User: Which surface of the target does this binder cover? The target is a DUF3786 domain-containing protein, and the design is a 70-residue minibinder.

Target: MEIKNNKEEVPFQHYLGQFQQMDPEDAVRRLEIPFDGSAFTLGLLDQTYTIAWPEYAISCGDPNAFALGRLQAQTFLLRYLLVGKHLPAAGTWKTFRQLPWGEVYLQPFNGRCIRRSAVTFGRDLNRFAAASRELGGVELHQGDRGFEFAVVQDYRIRVIVWEAAEEFAPNAQILFSDNFAAGFLADESVTAAELLIGAISAAMAR

Starting design: MLTVEEVLLEFARAVSNAPKSEVSAILDRLFSDFLREHGGEYSEADLELLFIHVIPIDLLFGPPSEDDDN

The predicted pose of the binder on its target:
Amino acid sequence: MEIKNNKEEVPFQHYLGQFQQMDPEDAVRRLEIPFDGSAFTLGLLDQTYTIAWPEYAISCGDPNAFALGRLQAQTFLLRYLLVGKHLPAAGTWKTFRQLPWGEVYLQPFNGRCIRRSAVTFGRDLNRFAAASRELGGVELHQGDRGFEFAVVQDYRIRVIVWEAAEEFAPNAQILFSDNFAAGFLADESVTAAELLIGAISAAMAR
Amino acid sequence: MLTVEEVLLEFARAVSNAPKSEVSAILDRLFSDFLREHGGEYSEADLELLFIHVIPIDLLFGPPSEDDDN
């Protein structure tokens, strides 16, 4: 009965309609993911999802599965199955500004992703690190604490955090594997980072 | 003729410096004007894709749409 964020429902319903009409073998060929005749298997944020076709019933063995109660994550999975690209990373890392069209979306990215990470994670680096490891993050030798995460397939994001101190505000940096440039539109790259930050935050709050 | 992505970029640029409270109204006008002036130049699928991706611009640049619990 709750009708919050009606705008987010529109993309979900649009892609759901397309998903129900798609040829599942297109996703198998394009993404190189398993389809057993009734369901796809795909990882998101280091959690493995089973996604039934055509009804789009998603399940995960992890009781803390991030996507099961979150429309934004379900829409991301849905769109990825429809039009996503399985692209390898070439081994370089990009700031959001360096991604195509990144300068246009930089203001919301800085507020929604950079500042949120700095404030939320920089106030408790030990909990940030524990949450990051829970999500399968691999620790980096950058910042006070930094981690690299799988988002989907070979798309990865690094979150690097500097601790708040009495004289200094906390700071954060977010880097994208270079395949984001060809694999996602700029707004989708913001969404990928927001999903990751949300998953880390949820793990911190547990 | 601009691609759907290039049209979305122009919409995003138009709202990037706008007050957050005005973003939805600006996008509604831009989309309506675009359909009137250029809609016949695009397939129905491209226009639908454009409409669907205008929503993320509205959400990203606009004010928080989520209401606090009462």
């Amino acid at each position: 009965m709750e009708i919050k964020n009606n705008k987010e429902e529109v993309p979900f319903q649009h892609y759901l309609g397309q998903f129900q009409q798609m040829d599942p073998e297109d996703a198998v060929r394009r993404l190189e993911i398993p389809f057993d005749g009734s369901a796809f298997t795909l990882g998101l944020l280091d959690q493995t999802y089973t996604i039934a076709w055509p009804e789009y019933a998603i399940s995960c063995g992890d009781p803390n599965a991030f996507a099961l109660g979150r429309l934004q994550a379900q829409t991301f999975l849905l769109r990825y199955l429809l039009v996503g690209k399985h692209l390898p990373a070439a081994g370089t890392w990009k700031t959001f500004r360096q991604l195509p069209w990144g300068e246009v979306y930089l203001q919301p990215f800085n507020g929604r992703c950079i500042r949120r990470s700095a404030v939320t994670f920089g106030r408790d680096l030990n909990r940030f690190a524990a949450a990051s490891r829970e999500l399968g993050g691999v620790e980096l030798h950058q910042g006070d604490r930094g981690f690299e995460f799988a988002v989907v397939q070979d798309y990865r994001i690094r979150v690097i955090v500097w601790e708040a101190a009495e004289e200094f505000a906390p700071n954060a940096q977010i880097l994208f594997s270079d395949n984001f440039a060809a694999g996602f539109l700029a707004d989708e790259s913001v969404t990928a980072a927001e999903l990751l930050i949300g998953a880390i935050s949820a793990a911190m709050a547990r | 003729m601009l691609t759907v992505e290039e049209v979305l970029l122009e919409f995003a640029r138009a709202v990037s410096n706008a007050p957050k409270s005005e973003v939805s109204a600006i996008l509604d006008r831009l989309f309506s004007d675009f359909l009137r002036e250029h809609g016949g130049e695009y397939s129905e699928a491209d226009l639908e894709l454009l409409f669907i991706h205008v929503i993320p611009i509205d959400l990203l640049f606009g004010p928080p749409s989520e209401d606090d619990d009462n």

Advisor: It covers a mostly helical surface. Binder helix 3 lies across target K7, P11, H14 and Y15 and reaches Y105, P108, R112, D187 and V190, while helix 1 meets target W101 and V104. All structures and binding changes here are computed predictions, not observations.

User: Does A12G+R13K+I55V help or hurt binding?

Advisor: It is predicted to hurt, so the start remains the working design. Glycine loses binder A12's glancing contact with target V104 and may loosen helix 1. Binder position 13 has no stable partner either way, and V55 still meets target P11. No single mutation can be blamed.

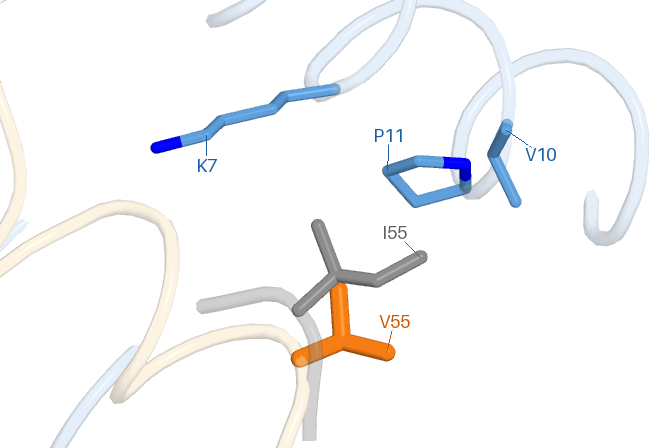
I55V near target K7, V10 and P11, with the old side chain gray, the new one orange and target residues blue. Dashes in these pictures mark polar contacts in a single prediction; only those that persist from model to model count as bonds in the text.

User: Which binds more strongly, E5D or the working design?

Advisor: Neither; they look equivalent in the prediction, and E5 stays. The shorter aspartate in helix 1 still rests against target W101 but loses the hydrogen bond, suggesting that bond matters little.

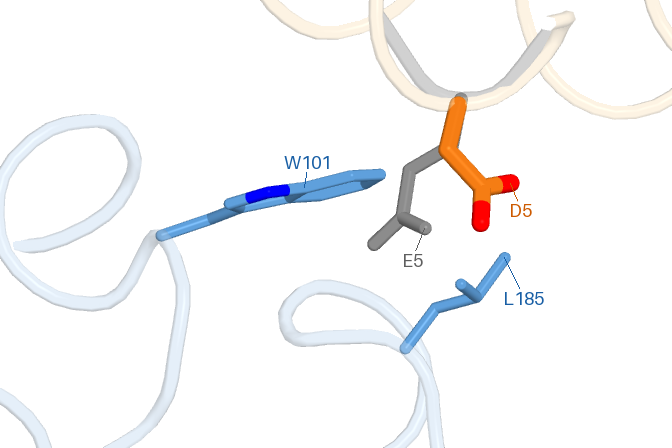
E5D beside target W101 and L185.

User: Does A12W+S24Q+I52S gain affinity?

Advisor: No, predicted affinity falls sharply, and no reliable pose emerges. Binder S24 in helix 2 originally hydrogen-bonds to target K7, and binder I52 lies against target H14 and Y15. Lost nonpolar cover or crowding by tryptophan could contribute.

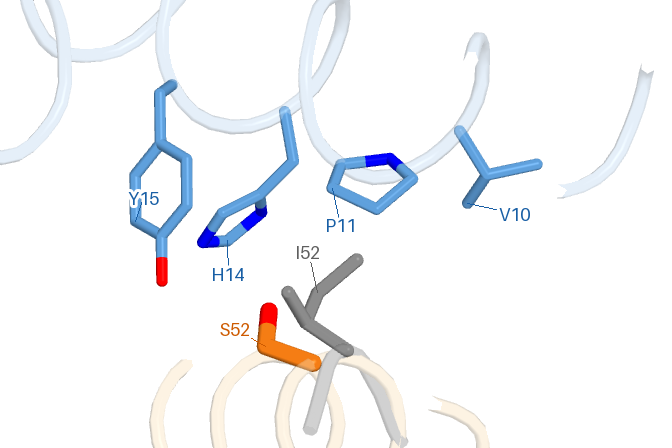
I52S laid onto the earlier pose, with target V10, P11, H14 and Y15.

User: Is L9T+I55M+L60V a help or a hindrance?

Advisor: A large hindrance in the model, leaving the binder's placement uncertain. Beforehand, binder L9 touches target V104, binder I55 touches target P11, and binder L60 sits among target Y105, P108, R112, D187 and V190. Valine may underfill that pocket, though this round cannot isolate it.

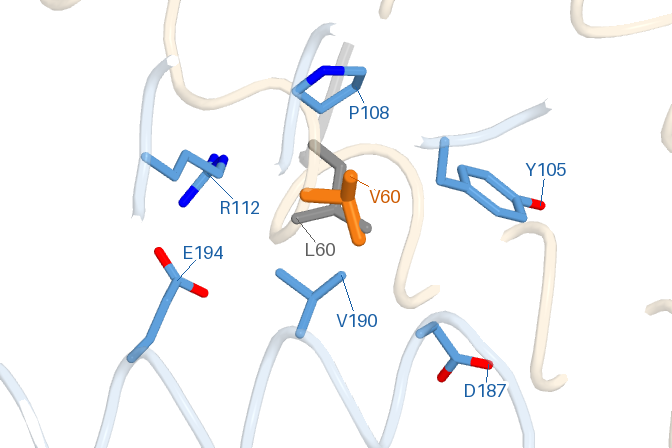
L60V among target Y105, P108, R112, D187 and V190.

User: How does I52V+I55E+I57Y rank against the working design?

Advisor: The working design is predicted to bind far more strongly. These helix 3 isoleucines cover target H14, Y15, P11 and Y105. Putting a charge against proline or enlarging position 57 might disrupt that fit, but the variant gives no dependable structure to check.

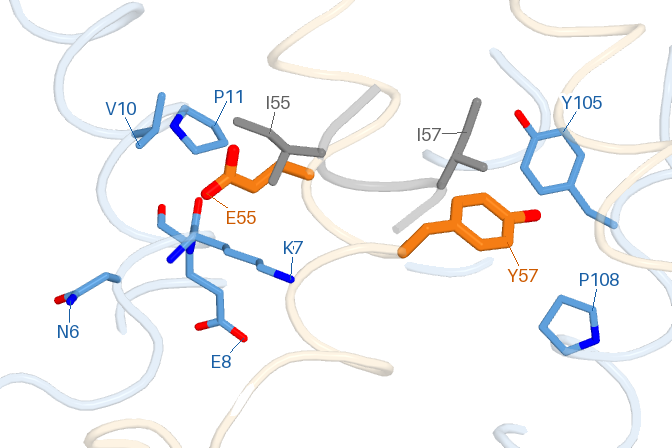
I57Y+I55E laid onto the earlier pose, with target K7, V10, P11, Y105 and P108.

User: Does A12V+L59I+L60M raise affinity?

Advisor: Yes, computed affinity improves, and this becomes the working design. Binder V12 now sits against target V104, which alanine only grazes. Binder I59 keeps target K7 and E8, and binder M60 occupies leucine's pocket, although both lose backbone hydrogen bonds to target R112.

Elsewhere, binder L8 reaches target V104, and binder S16 and H53 gain hydrogen bonds to target Q107 and Y105, respectively. A better nonpolar fit is plausible, with credit going to the set.

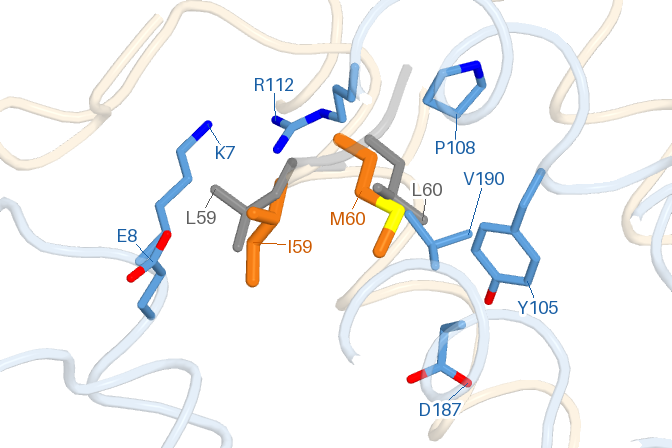
L60M+L59I with target K7, E8, Y105, P108, R112, D187 and V190.

User: Does H53R hurt or help?

Advisor: It helps predicted binding and is carried forward. In helix 3, histidine contacts target W101, Y105 and L185. Arginine keeps only L185 of these but forms a salt bridge with target D187, which may outweigh the nearby positive charge of target R79.

The pose also shifts. Binder L9, V12 and E48 gain target W101, Y105 and H14, respectively, while binder V4 and E5 leave target W101 and binder L8 leaves target V104.

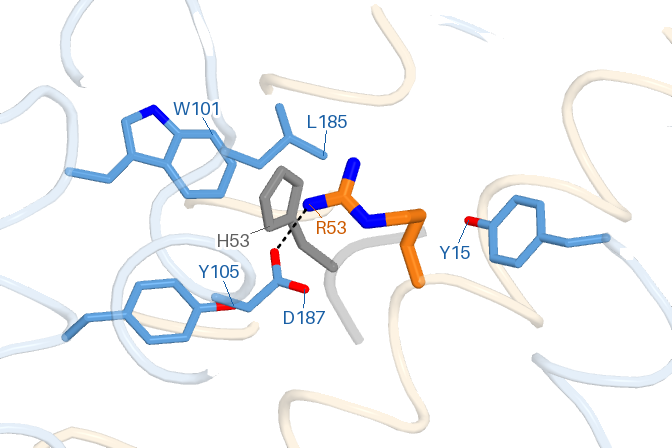
H53R with target Y15, W101, Y105, L185 and D187.

User: Which is stronger, L8F or the working design?

Advisor: The working design, by prediction. Leucine in helix 1 lies against target W101, whereas phenylalanine only brushes target Y105. Binder I57 gains contact with that tyrosine, apparently too little to compensate.

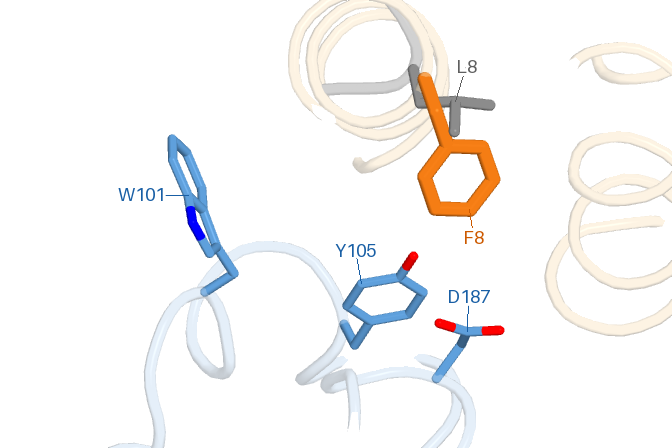
L8F near target W101, Y105 and D187.

User: Is R53N+D58E+M60H a gain in affinity?

Advisor: No, it is a large predicted loss, without a trustworthy pose. These helix 3 mutations remove the charge paired with target D187, lengthen the partner of target K7, and put a polar ring in methionine's place. Any of them could matter.

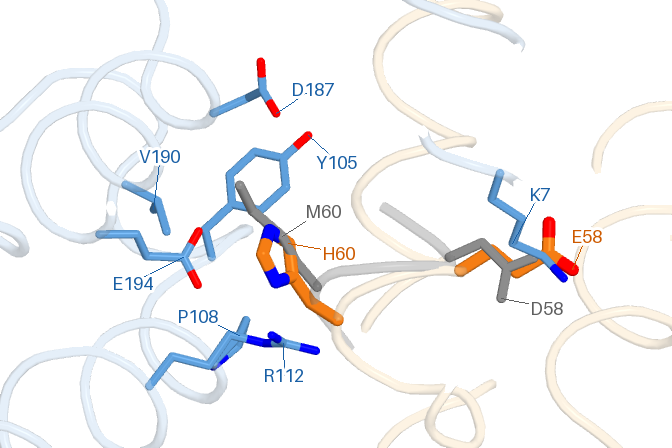
M60H+D58E with target K7, Y105, P108, R112, D187 and V190.

User: Does F61Y help binding or hurt it?

Advisor: It hurts greatly in the model. Phenylalanine in helix 3 rests on target Y105 and P108. Tyrosine keeps P108 but trades Y105 for target Q107 and a hydrogen bond to the backbone of target V104, while binder E5 regains target W101. The hydroxyl seems to draw the ring from a better nonpolar seat.

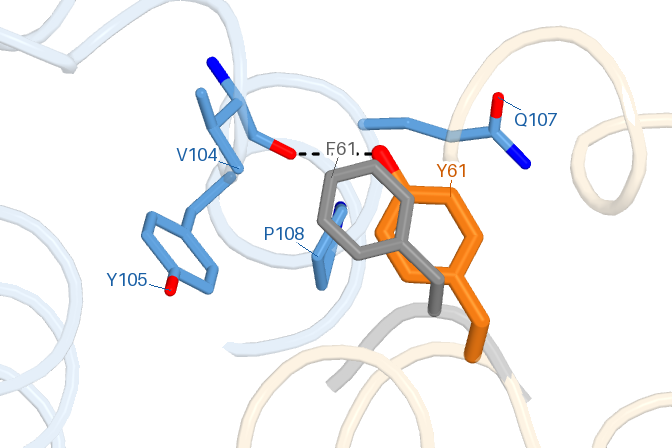
F61Y with target V104, Y105, Q107 and P108.

User: Where does M60K rank against the working design?

Advisor: Far below it in predicted binding, with no convincing placement. Methionine fits among target Y105, P108, D187 and V190. Burying lysine's charge there is probably costly, even with an aspartate nearby.

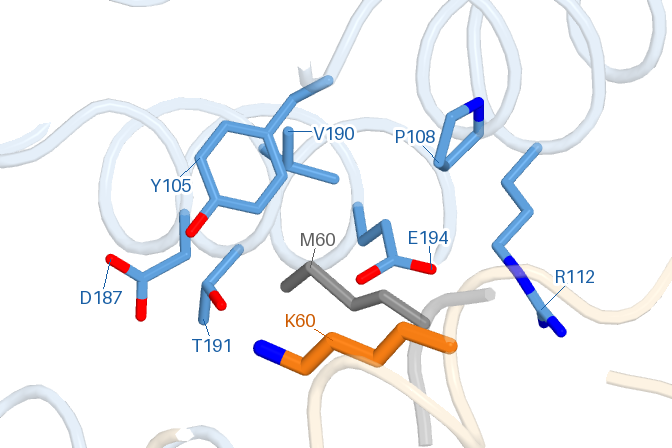
M60K among target Y105, P108, R112, D187 and V190.

User: Does R13M improve affinity?

Advisor: No, expected affinity is about unchanged, so R13 stays. Arginine in helix 1 only skims target V104, and methionine finds no lasting partner, so little seems at stake.

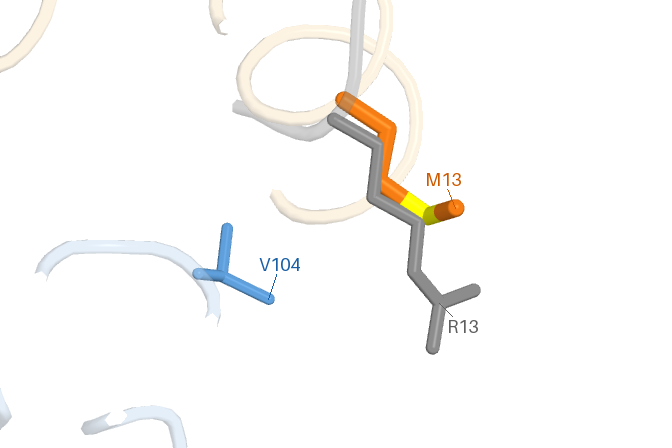
R13M near target V104.

User: Is I52N harmful or helpful?

Advisor: Very harmful to predicted binding. Isoleucine in helix 3 spans target V10, P11, H14 and Y15, while asparagine retains only H14. Binder E48 also loses its hydrogen bond to target H14, and binder I59 leaves target E8. This patch appears to need nonpolar cover.

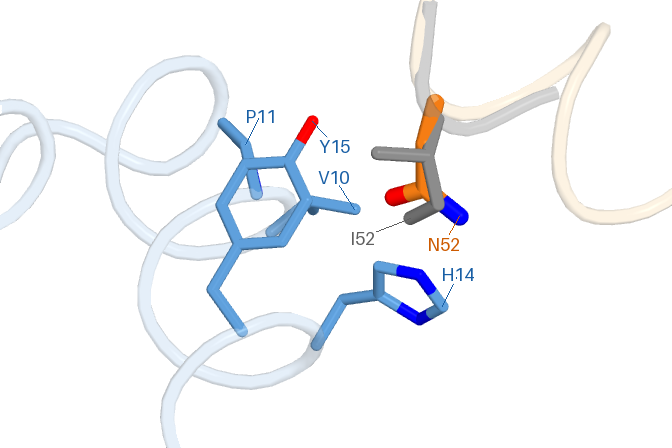
I52N with target V10, P11, H14 and Y15.

User: Which binds more tightly, P56Q or the working design?

Advisor: The variant is predicted to, and it becomes the working design. Proline touches target D187, whereas glutamine lies against target P11 and hydrogen-bonds to target Y15. Binder S16 gains target V104 as binder I52 loses target V10. Removing proline may also steady helix 3.

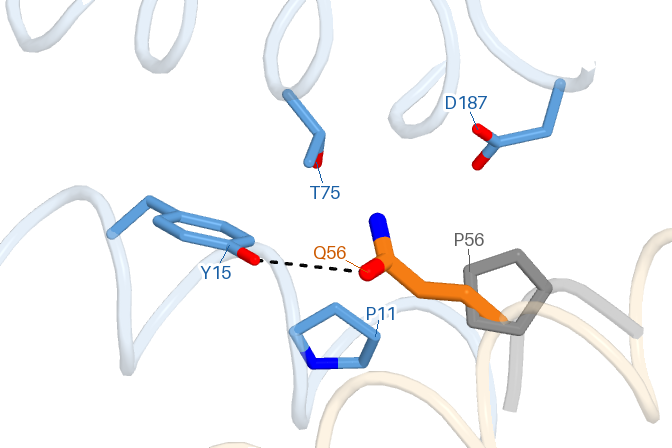
P56Q with target P11, Y15, T75 and D187.

User: Is I59V an affinity-raising mutation?

Advisor: No, modelled affinity is much the same, and I59 stays. Valine in helix 3 loses target Q72 but keeps K7, E8 and a backbone hydrogen bond to R112, which the working design has regained. The extra reach seems dispensable.

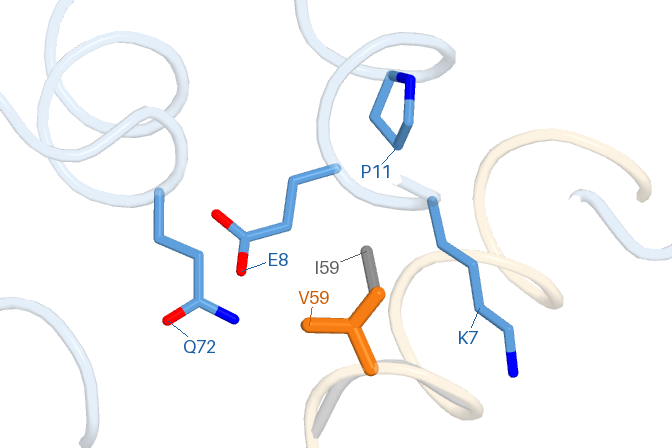
I59V with target K7, E8, P11 and Q72.

User: Does D68W help or hurt?

Advisor: Neither, by prediction, so D68 stays. This binder loop residue exchanges a salt bridge with target R70 for packing against the same arginine. The two may be comparable, or the loop may contribute little.

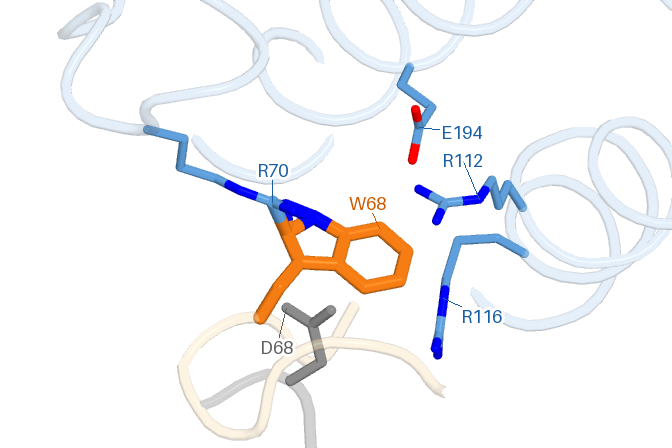
D68W near target R70, R112, R116 and E194.

User: How does R53S+I55L+F61V compare with the working design?

Advisor: The working design is predicted to bind far more strongly. Binder S53 trades the salt bridge with target D187 for a backbone hydrogen bond to target Y105. Binder L55 loses target P11, and binder V61 loses target Y105.

In the shifted pose, binder Q56 gains hydrogen bonds to target Q72 and D187, but binder S16 and D68 release target V104 and R70. The new bonds apparently cannot replace the lost packing and charge pairs.

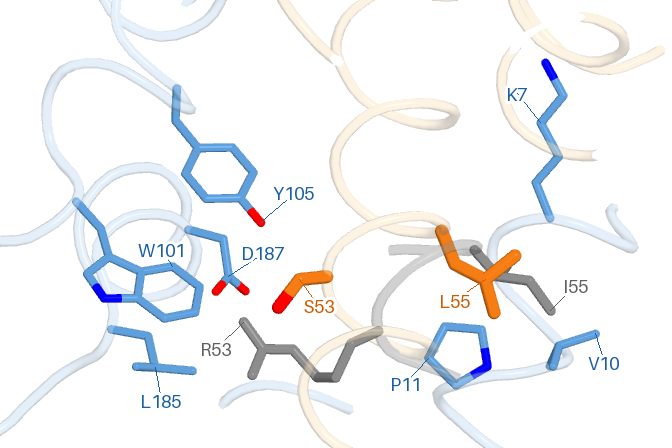
I55L+R53S with target V10, P11, Y105 and D187.

User: Which design is best overall?

Advisor: The one carrying A12V+H53R+P56Q+L59I+L60M. It is predicted to bind far better than the start, with a confidently modelled interface.

Final design: MLTVEEVLLEFVRAVSNAPKSEVSAILDRLFSDFLREHGGEYSEADLELLFIRVIQIDIMFGPPSEDDDN

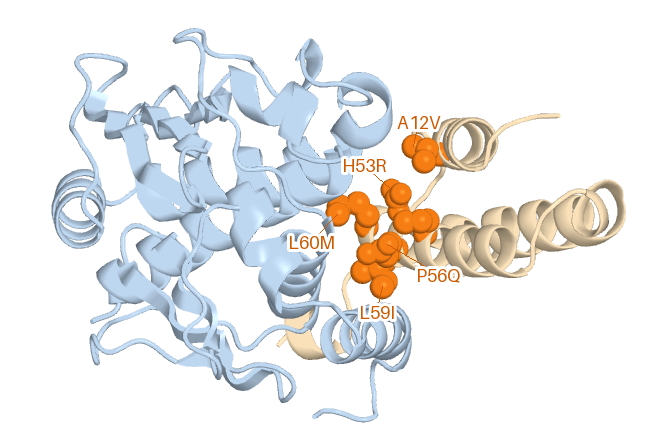
The final complex, with the target pale blue, the binder pale orange and side chains that differ from the start as orange spheres.

User: What does this target want from a binder?

Advisor: The predictions favor nonpolar anchors on helix 3: I52 against target P11, H14 and Y15, M60 in the pocket by target Y105, P108 and V190, and F61 on target Y105 and P108. Among them they favor matched polar partners, with binder R53 reaching target D187 and binder Q56 bonding to target Y15.

On helix 1, they prefer leucine to phenylalanine at position 8, beside target W101. Binder V12, I55 and D58 meet target V104, P11 and K7, respectively, though their individual value is untested. Binder positions 5, 13, 59 and 68 tolerate the single mutations tried.

Above all, the predictions favor keeping charge and polar groups out of binder positions 52, 60 and 61, even where a new hydrogen bond is on offer.